User: The target is a bacterial phosphoglycerate mutase family protein.

Target sequence: MIHVYFIRHGQTQWNCERRLQGRTDIPLNEAGRQQISAYQLPSNLSSLRWFHSPLLRAQQTAELLCVDAQTEMALIEMSWGEWEGKTLQQLRSQDPCYFAKQEALGLDLKPQNAESPRLVAARVSTWVESLAIDNEEHYIGCVSHKGVIRAIYALATNWNMLGKAQHKMDYHCAQHFCFDRGRWSIVELNIPL

Starting nanobody, numbered sequentially along the chain: QVQLVESGGGLVQAGGSLRLSCTASGRTISDFNNAWFRQAPGKERDRVSAIGAEDGWTWYHDSVKGRFTISRDNAKNTVYLQMNSLKPEDTAVYYCAAFGLRDPSSGYRKIYWGQGTQVTVSS

Co-folded model of the target and the binder:
């Protein structure tokens, strides 16, 4: 049984512009640096073994959290493929039929050259499973992305990402999940930082 | 490896000033982001101020803005915390941290801590 605390990376300029970032390597902006520097991790979180996504915004966030951390490829953001750099408004106006078709796929949404949320959750689950095999830590921290955290939330709640989510996650907080015998569950959402 | 040694703590009356020093050995202090943390009895360790490695970007907790100043002297390999207008609530052990530098041999970003220096502000 492995407990996982997720923290989303700080703000980037593309967050301000409402652009899908995916694998595009946008750094934190000044507001993002200030955001993360203001976090005060309680000792039970700051003392964990931490991992961060290889993307610069997550690396910079982990650095600013002042935790011991290492890079983990499994934590990389969902690839948005051909949608990267665009806003949802642009996508709806440019090809509303295709956009609506993709939205209806929920967990299996997969724009051209992208990943689906289901594939994202699968690679994170495989990685977390591997930690248990080697008699690893039972509690870990992860600096990652909204696409990743949302995909794990969907598995933990049996949500196919259609319709309204049961909970509202505040991405300025830590999200605590548990992985046990191939299954995700929520322990505590919206832990203050 | 880097070793951090804090100094400059002590007892001071409310309204007084202290200057904390954190001297690094083993590596250049400006290769790291640096921060001061404090821990009062029975409380969590809180970040008070930070200074960036390359651009010298600074951050202050709201409780110390306008009273505390972080600075770095690269020639002396030292980070400072100038604490003015001290209050009894500033009483804590103050720790220097160096962090954010990737260890090329392990790929790990390790935090290095000093031993701490006591600051006591009497009313």
């Amino acid at each position: 049984m492995i407990h996982v605390y997720f923290i989303r990376h700080g703000q980037t300029q593309w967050n301000c512009e409402r652009r899908l970032q995916g694998r595009t390597d946008i750094p934190l902006n000044e507001a993002g640096r200030q955001q993360i520097s203001a976090y005060q991790l309680p000792s039970n979180l700051s003392s964990l073994r931490w991992f961060h996504s290889p993307l610069l915004r997550a690396q910079q966030t982990a650095e600013l959290l002042c935790v011991d951390a290492q890079t983990e490829m499994a934590l990389i953001e969902m690839s948005w493929g051909e949608w990267e750099g665009k806003t949802l408004q642009q996508l709806r106006s440019q090809d509303p039929c295709y956009f609506a078709k993709q939205e209806a796929l929920g967990l299996d949404l997969k724009p051209q050259n992208a990943e689906s949320p289901r594939l994202v959750a699968a690679r994170v689950s495989t990685w977390v499973e591997s930690l248990a095999i080697d008699n690893e830590e039972h509690y870990i921290g992860c600096v990652s992305h909204k696409g990743v955290i949302r995909a794990i939330y969907a598995l933990a709640t049996n949500w196919n990402m259609l319709g309204k989510a049961q909970h509202k996650m505040d991405y300025h907080c830590a999200q605590h999940f548990c992985f046990d015998r191939g299954r995700w569950s929520i322990v505590e959402l919206n832990i203050p930082l | 490896q880097v070793q951090l040694v804090e100094s400059g703590g002590g007892l001071v009356q409310a309204g007084g000033s202290l200057r904390l020093s954190c001297t690094a050995s083993g590596r250049t202090i400006s290769d790291f982001n640096n921060a001061w943390f404090r821990q009062a009895p029975g409380k969590e360790r809180d970040r008070v101020s930070a200074i960036g490695a390359e651009d010298g970007w600074t951050w202050y907790h709201d409780s110390v803005k306008g009273r505390f100043t972080i600075s770095r002297d690269n020639a002396k390999n030292t980070v400072y915390l100038q604490m003015n207008s001290l209050k009894p609530e500033d009483t804590a052990v103050y720790y220097c941290a160096a962090f954010g530098l990737r260890d090329p041999s392990s790929g790990y970003r390790k935090i290095y801590w000093g031993q701490g220096t006591q600051v006591t502000v009497s009313s």

All structures here are generated by a model, and the binding effects are computed from them rather than measured.

What does W57Q in the binder's CDR2 do?

Model: Computed binding goes down sharply. Trp57 lies against target Glu30 and Arg33 and hydrogen-bonds to Glu30, whereas the glutamine mutant cannot be placed reliably on the target. The broad indole ring probably supplies packing that a flexible amide cannot.

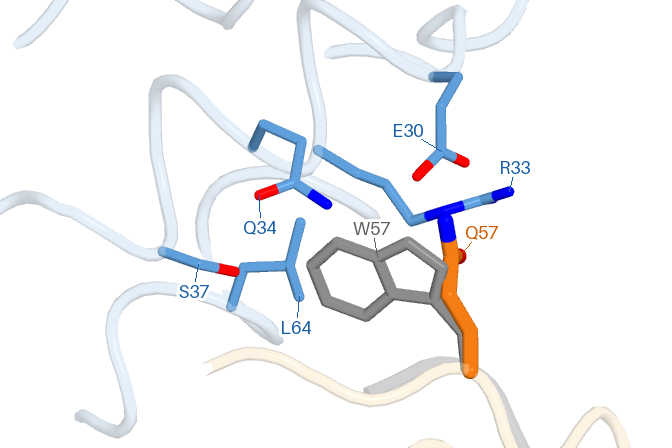
W57Q laid onto the parent's pose near target Glu30, Arg33 and Leu64, with the old side chain gray, the new one orange and target residues blue. Each close-up shows one of several predicted models, with close polar atoms joined by dashes; the description keeps to bonds found in a majority of the models.

User: What about Y108R in CDR3?

Model: Predicted binding is essentially unchanged, so the parent sequence stays. Tyr108 rests on target Asp68, Ala69 and Gln70. Arginine instead forms a salt bridge with Asp68 and a hydrogen bond to Gln70, but sits near the target's like-charged Arg49, and binder Ile111 loses its backbone hydrogen bond to Asp68. The gains and losses may cancel.

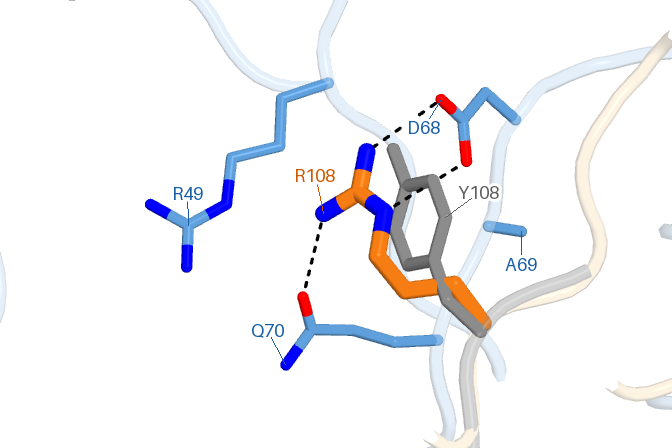
Y108R beside target Arg49, Asp68, Ala69 and Gln70.

User: And L101R, in the same loop?

Model: Computed binding holds about level, and the substitution is not kept. Neither side chain makes lasting contact with the target, which may explain the tolerance.

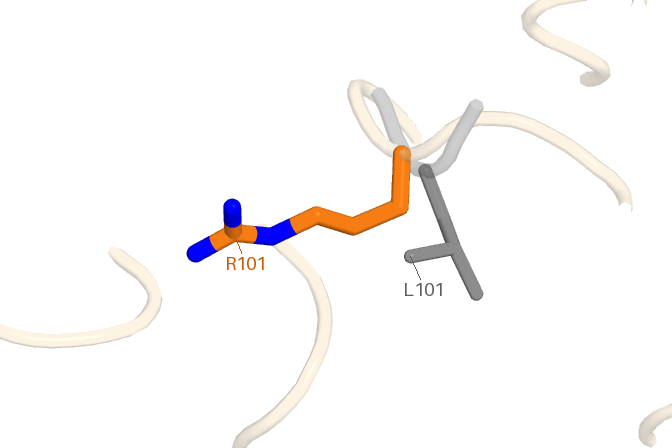
L101R, with no target residue close enough to draw.

User: How does W57D fare?

Model: This mutant is a far poorer predicted binder. No dependable bound structure emerges to show what replaces the tryptophan's contacts. Aspartate removes the ring, as glutamine does, and its charge might also repel target Glu30.

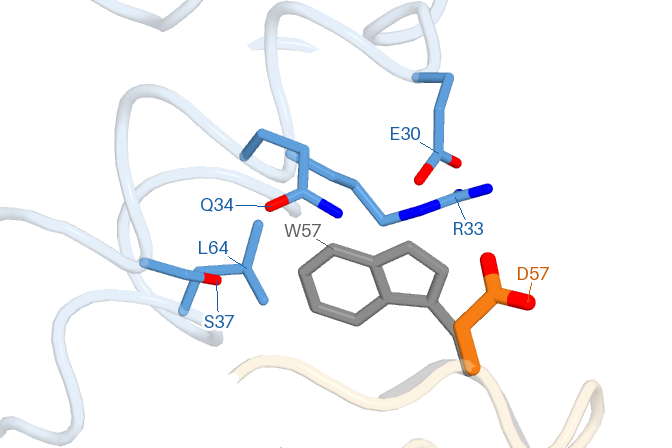
W57D overlaid on the parent's pose near target Glu30, Arg33 and Leu64.

User: What happens with G107N in CDR3?

Model: Computed binding goes up greatly, and this mutant becomes the parent sequence. Gly107 only grazes target Ala69 and Gln70. Asn107 settles against Thr71, in a target strand, and hydrogen-bonds to it through its own main chain, including a backbone-to-backbone bond. Asparagine may therefore help by favoring a loop shape that pairs with the strand.

Elsewhere, binder Arg47 gains a hydrogen bond to the backbone of target Ser37, the backbone of binder Thr58 bonds to target Gln34, and binder Phe99 reaches target Leu64. That last contact also appears with Y108R and L101R, so it is unlikely to explain the gain alone.

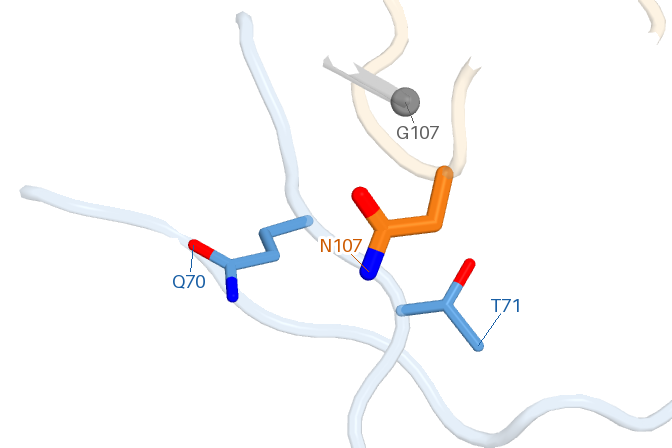
G107N next to target Gln70 and Thr71.

User: What does F99V in CDR3 do?

Model: It is predicted to weaken binding severely. Phe99 covers target Glu63, Leu64 and Cys66, where a helix runs into a loop. Valine still touches Glu63 and Cys66 but loses Leu64, suggesting that this patch needs reach as well as hydrophobicity.

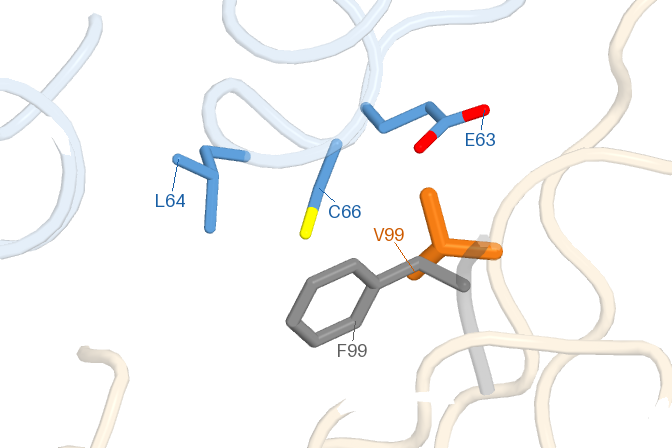
F99V with target Glu63, Leu64 and Cys66.

User: What about Y108R now that the binder carries Asn107?

Model: This time computed binding goes down steeply. Arginine again trades the tyrosine's packing for a salt bridge to target Asp68 and a hydrogen bond to Gln70, and binder Ile111 again loses its backbone bond to Asp68. These similar contacts do not explain the different outcome, though the loop with Asn107 may depend more on the tyrosine.

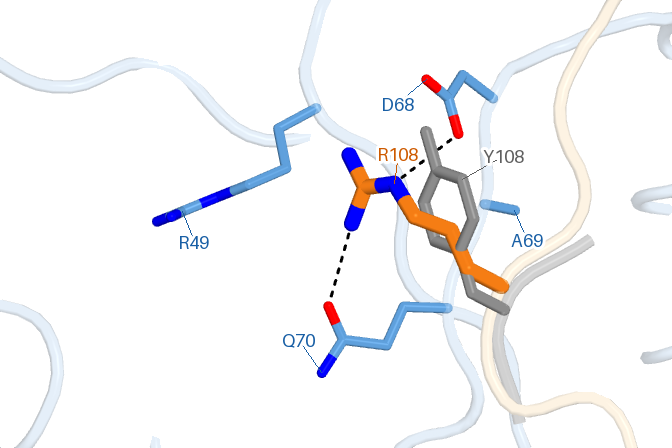
Y108R in the Asn107 binder, near target Arg49, Asp68, Ala69 and Gln70.

User: And D55W in CDR2?

Model: The result is a much poorer predicted binder. Asp55 forms a salt bridge with Arg33 on a target helix, and with tryptophan the binder's placement becomes uncertain. Both the lost charge and the added bulk could contribute.

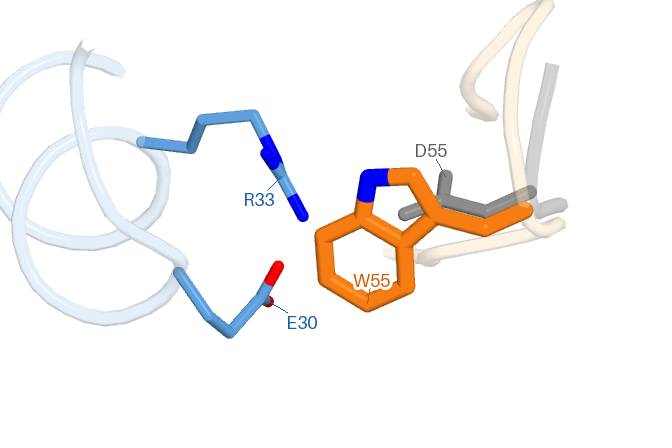
D55W superimposed on the parent's pose beside target Glu30 and Arg33.

User: How does G52V, also in CDR2, compare?

Model: Computed binding goes down. Gly52 has no persistent target contact, while valine brushes target Arg33 and Leu64. Binder Trp57 shifts from target Leu64 toward Glu30 and Gln34, binder Thr58 loses its bond to Gln34, and binder Glu44 no longer rests on target Pro42. The added side chain seems to push its neighbors out of position.

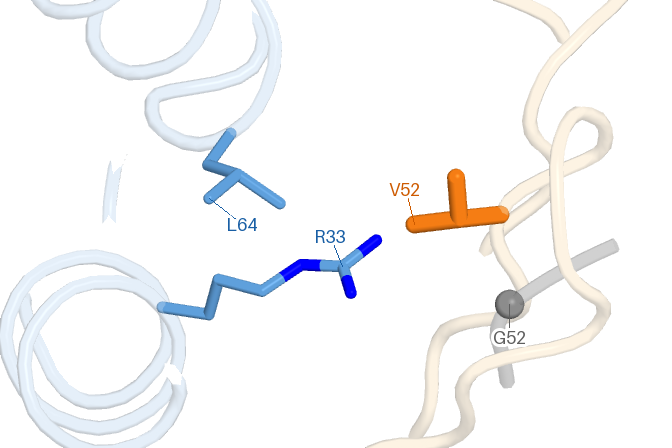
G52V near target Arg33 and Leu64.

User: What is the effect of R109L in CDR3?

Model: The substitution is predicted to weaken binding. Arg109 forms a salt bridge with target Glu63 and hydrogen-bonds to Gln59 and Thr71. Leucine keeps the backbone pairing with target Ala69 and lies against Ala62, Glu63 and Ala69, but cannot make those polar side-chain links. New contacts from binder Arg102 to target Gln59 and binder Lys110 to target Asp68 apparently fail to compensate.

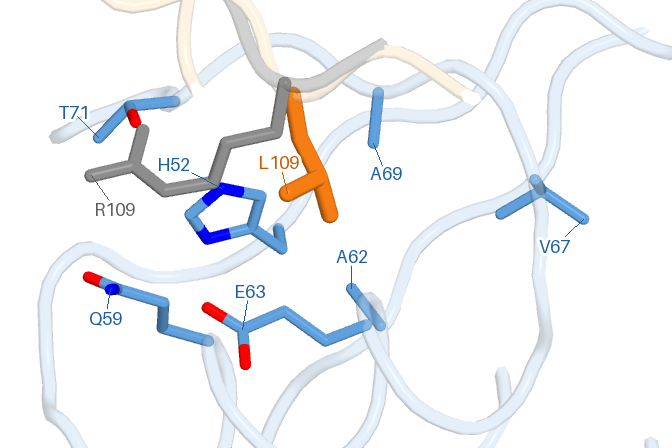
R109L among target residues including Gln59, Ala62, Glu63, Ala69 and Thr71.

User: What about D55I?

Model: Computed binding goes far down. Isoleucine cannot form the salt bridge to target Arg33, and the mutant has no well-defined bound position. Since it is much smaller than tryptophan, the lost carboxylate is a likelier shared cause than bulk alone.

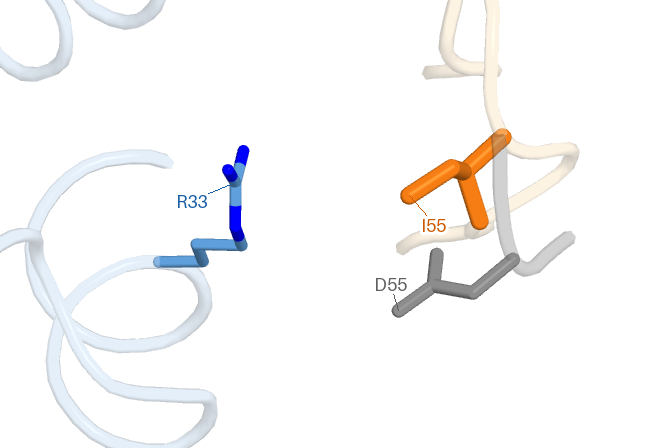
D55I placed on the parent's pose next to target Arg33.

User: And W57Y?

Model: It is predicted to weaken binding greatly. In the current parent sequence, Trp57 lies against target Arg33 and Leu64. Tyrosine contacts Glu30, Arg33 and Gln34 and hydrogen-bonds to Ser37 and the Arg33 backbone, but misses Leu64. Binder Arg47 also lets go of target Ser37 and bonds to the backbone of Leu65. New hydrogen bonds appear to be no substitute for the larger ring's fit.

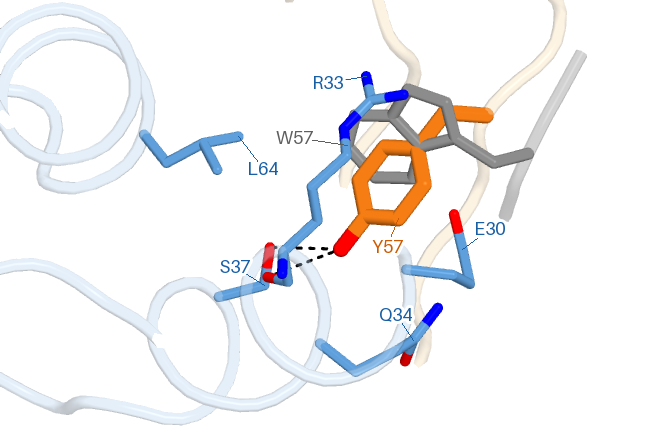
W57Y with target Glu30, Arg33, Gln34, Ser37 and Leu64.

User: What does I111F in CDR3 do?

Model: It makes a far poorer predicted binder. Ile111 sits against target Cys66 and Val67, with its backbone bonded to Asp68. The mutant's structure is too uncertain to read contacts from, but a rigid ring may not fit where the branched side chain does.

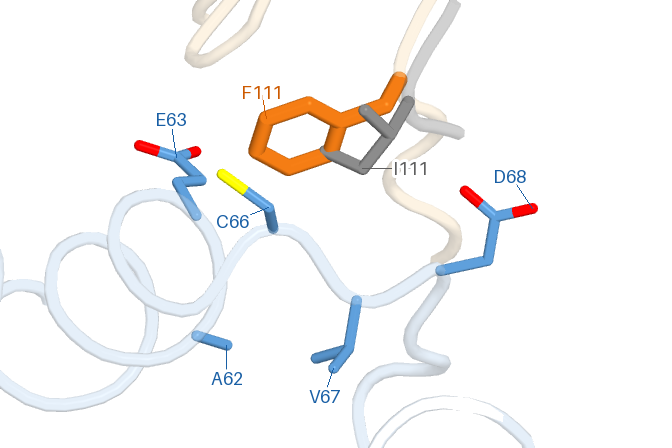
I111F laid over the parent's pose near target Cys66, Val67 and Asp68.

User: How does F99R fare?

Model: Computed binding goes down heavily. The phenylalanine's packing on target Glu63, Leu64 and Cys66 gives way to no trustworthy arrangement. Although Glu63 is acidic, this result and F99V together suggest that the site prefers a large nonpolar face.

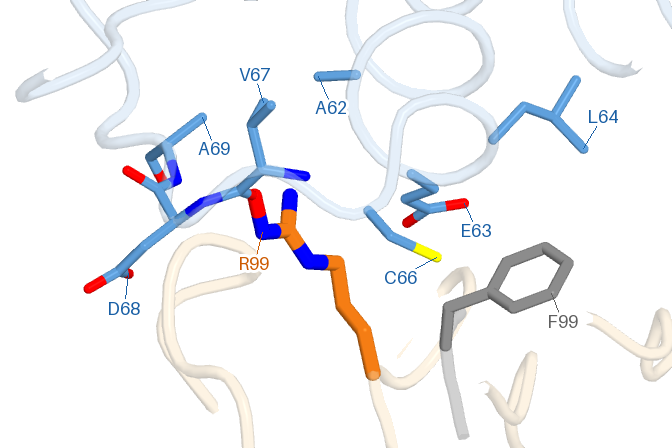
F99R overlaid on the parent's pose around target Glu63, Leu64 and Cys66.

User: What happens with N34V in CDR1?

Model: It is predicted to strengthen binding, and it joins G107N in the parent sequence. Neither Asn34 nor Val34 of the binder touches the target consistently, so contacts do not explain the gain. Valine might support the binding loops from within the nanobody.

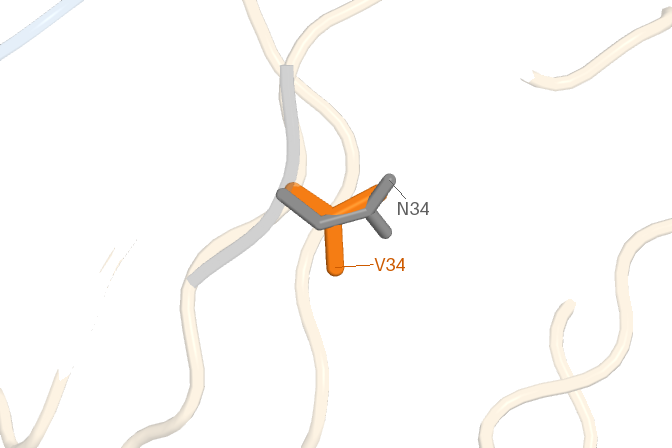
N34V, with no target residue near enough to show.

User: And Y108W?

Model: Computed binding goes down sharply, so Tyr108 stays. In this parent sequence, tyrosine rests on target Ala69 and Gln70. Tryptophan keeps both and adds Asp68, but binder Asn107 loses a backbone hydrogen bond to target Thr71. The larger ring may disturb the neighboring fit along the strand.

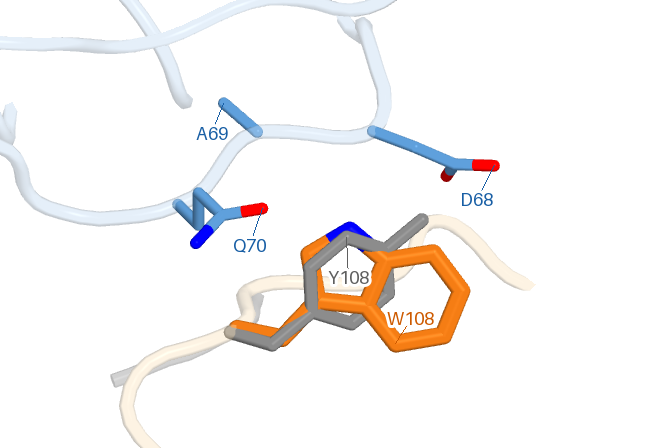
Y108W beside target Asp68, Ala69 and Gln70.

User: Which design comes out best overall?

Model: The N34V/G107N mutant, a far better predicted binder than the starting nanobody.

Final sequence: QVQLVESGGGLVQAGGSLRLSCTASGRTISDFNVAWFRQAPGKERDRVSAIGAEDGWTWYHDSVKGRFTISRDNAKNTVYLQMNSLKPEDTAVYYCAAFGLRDPSSNYRKIYWGQGTQVTVSS

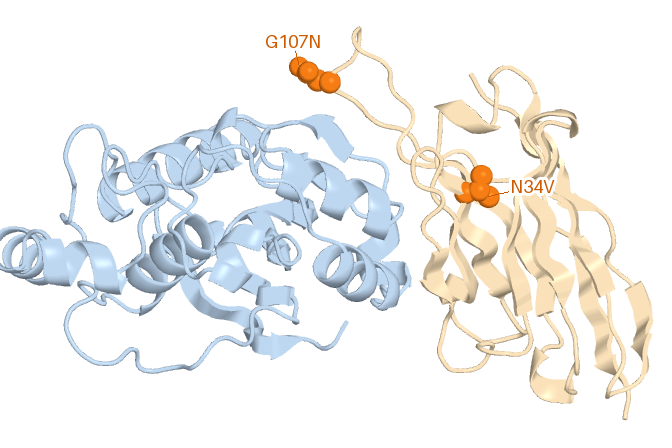
The whole final complex, with the target pale blue, the binder pale orange and the side chains changed by N34V/G107N as orange spheres.

User: What does this target want from a binder?

Model: The predictions favor a CDR3 whose backbone hydrogen-bonds along target Asp68 to Thr71, through binder positions 107, 109 and 111. That stretch does best with asparagine rather than glycine at 107, tyrosine at 108, an arginine at 109 to pair with target Glu63, and a branched aliphatic residue at 111. Binder position 99 favors a large nonpolar ring that reaches target Leu64.

In CDR2, the predictions favor an acidic residue at 55 facing target Arg33, tryptophan at 57 against Arg33 and Leu64, and glycine at 52. Valine is preferred to asparagine at binder position 34, apparently indirectly. Binder Trp59 and framework residues Phe37, Glu44 and Arg47 also carry the modelled interface, though no substitution tests them.

The predictions argue against shrinking the binder's rings at 57 and 99, removing the charges at 55 and 109, adding bulk at 52 or 111, or replacing Tyr108 with arginine or tryptophan once Asn107 is present.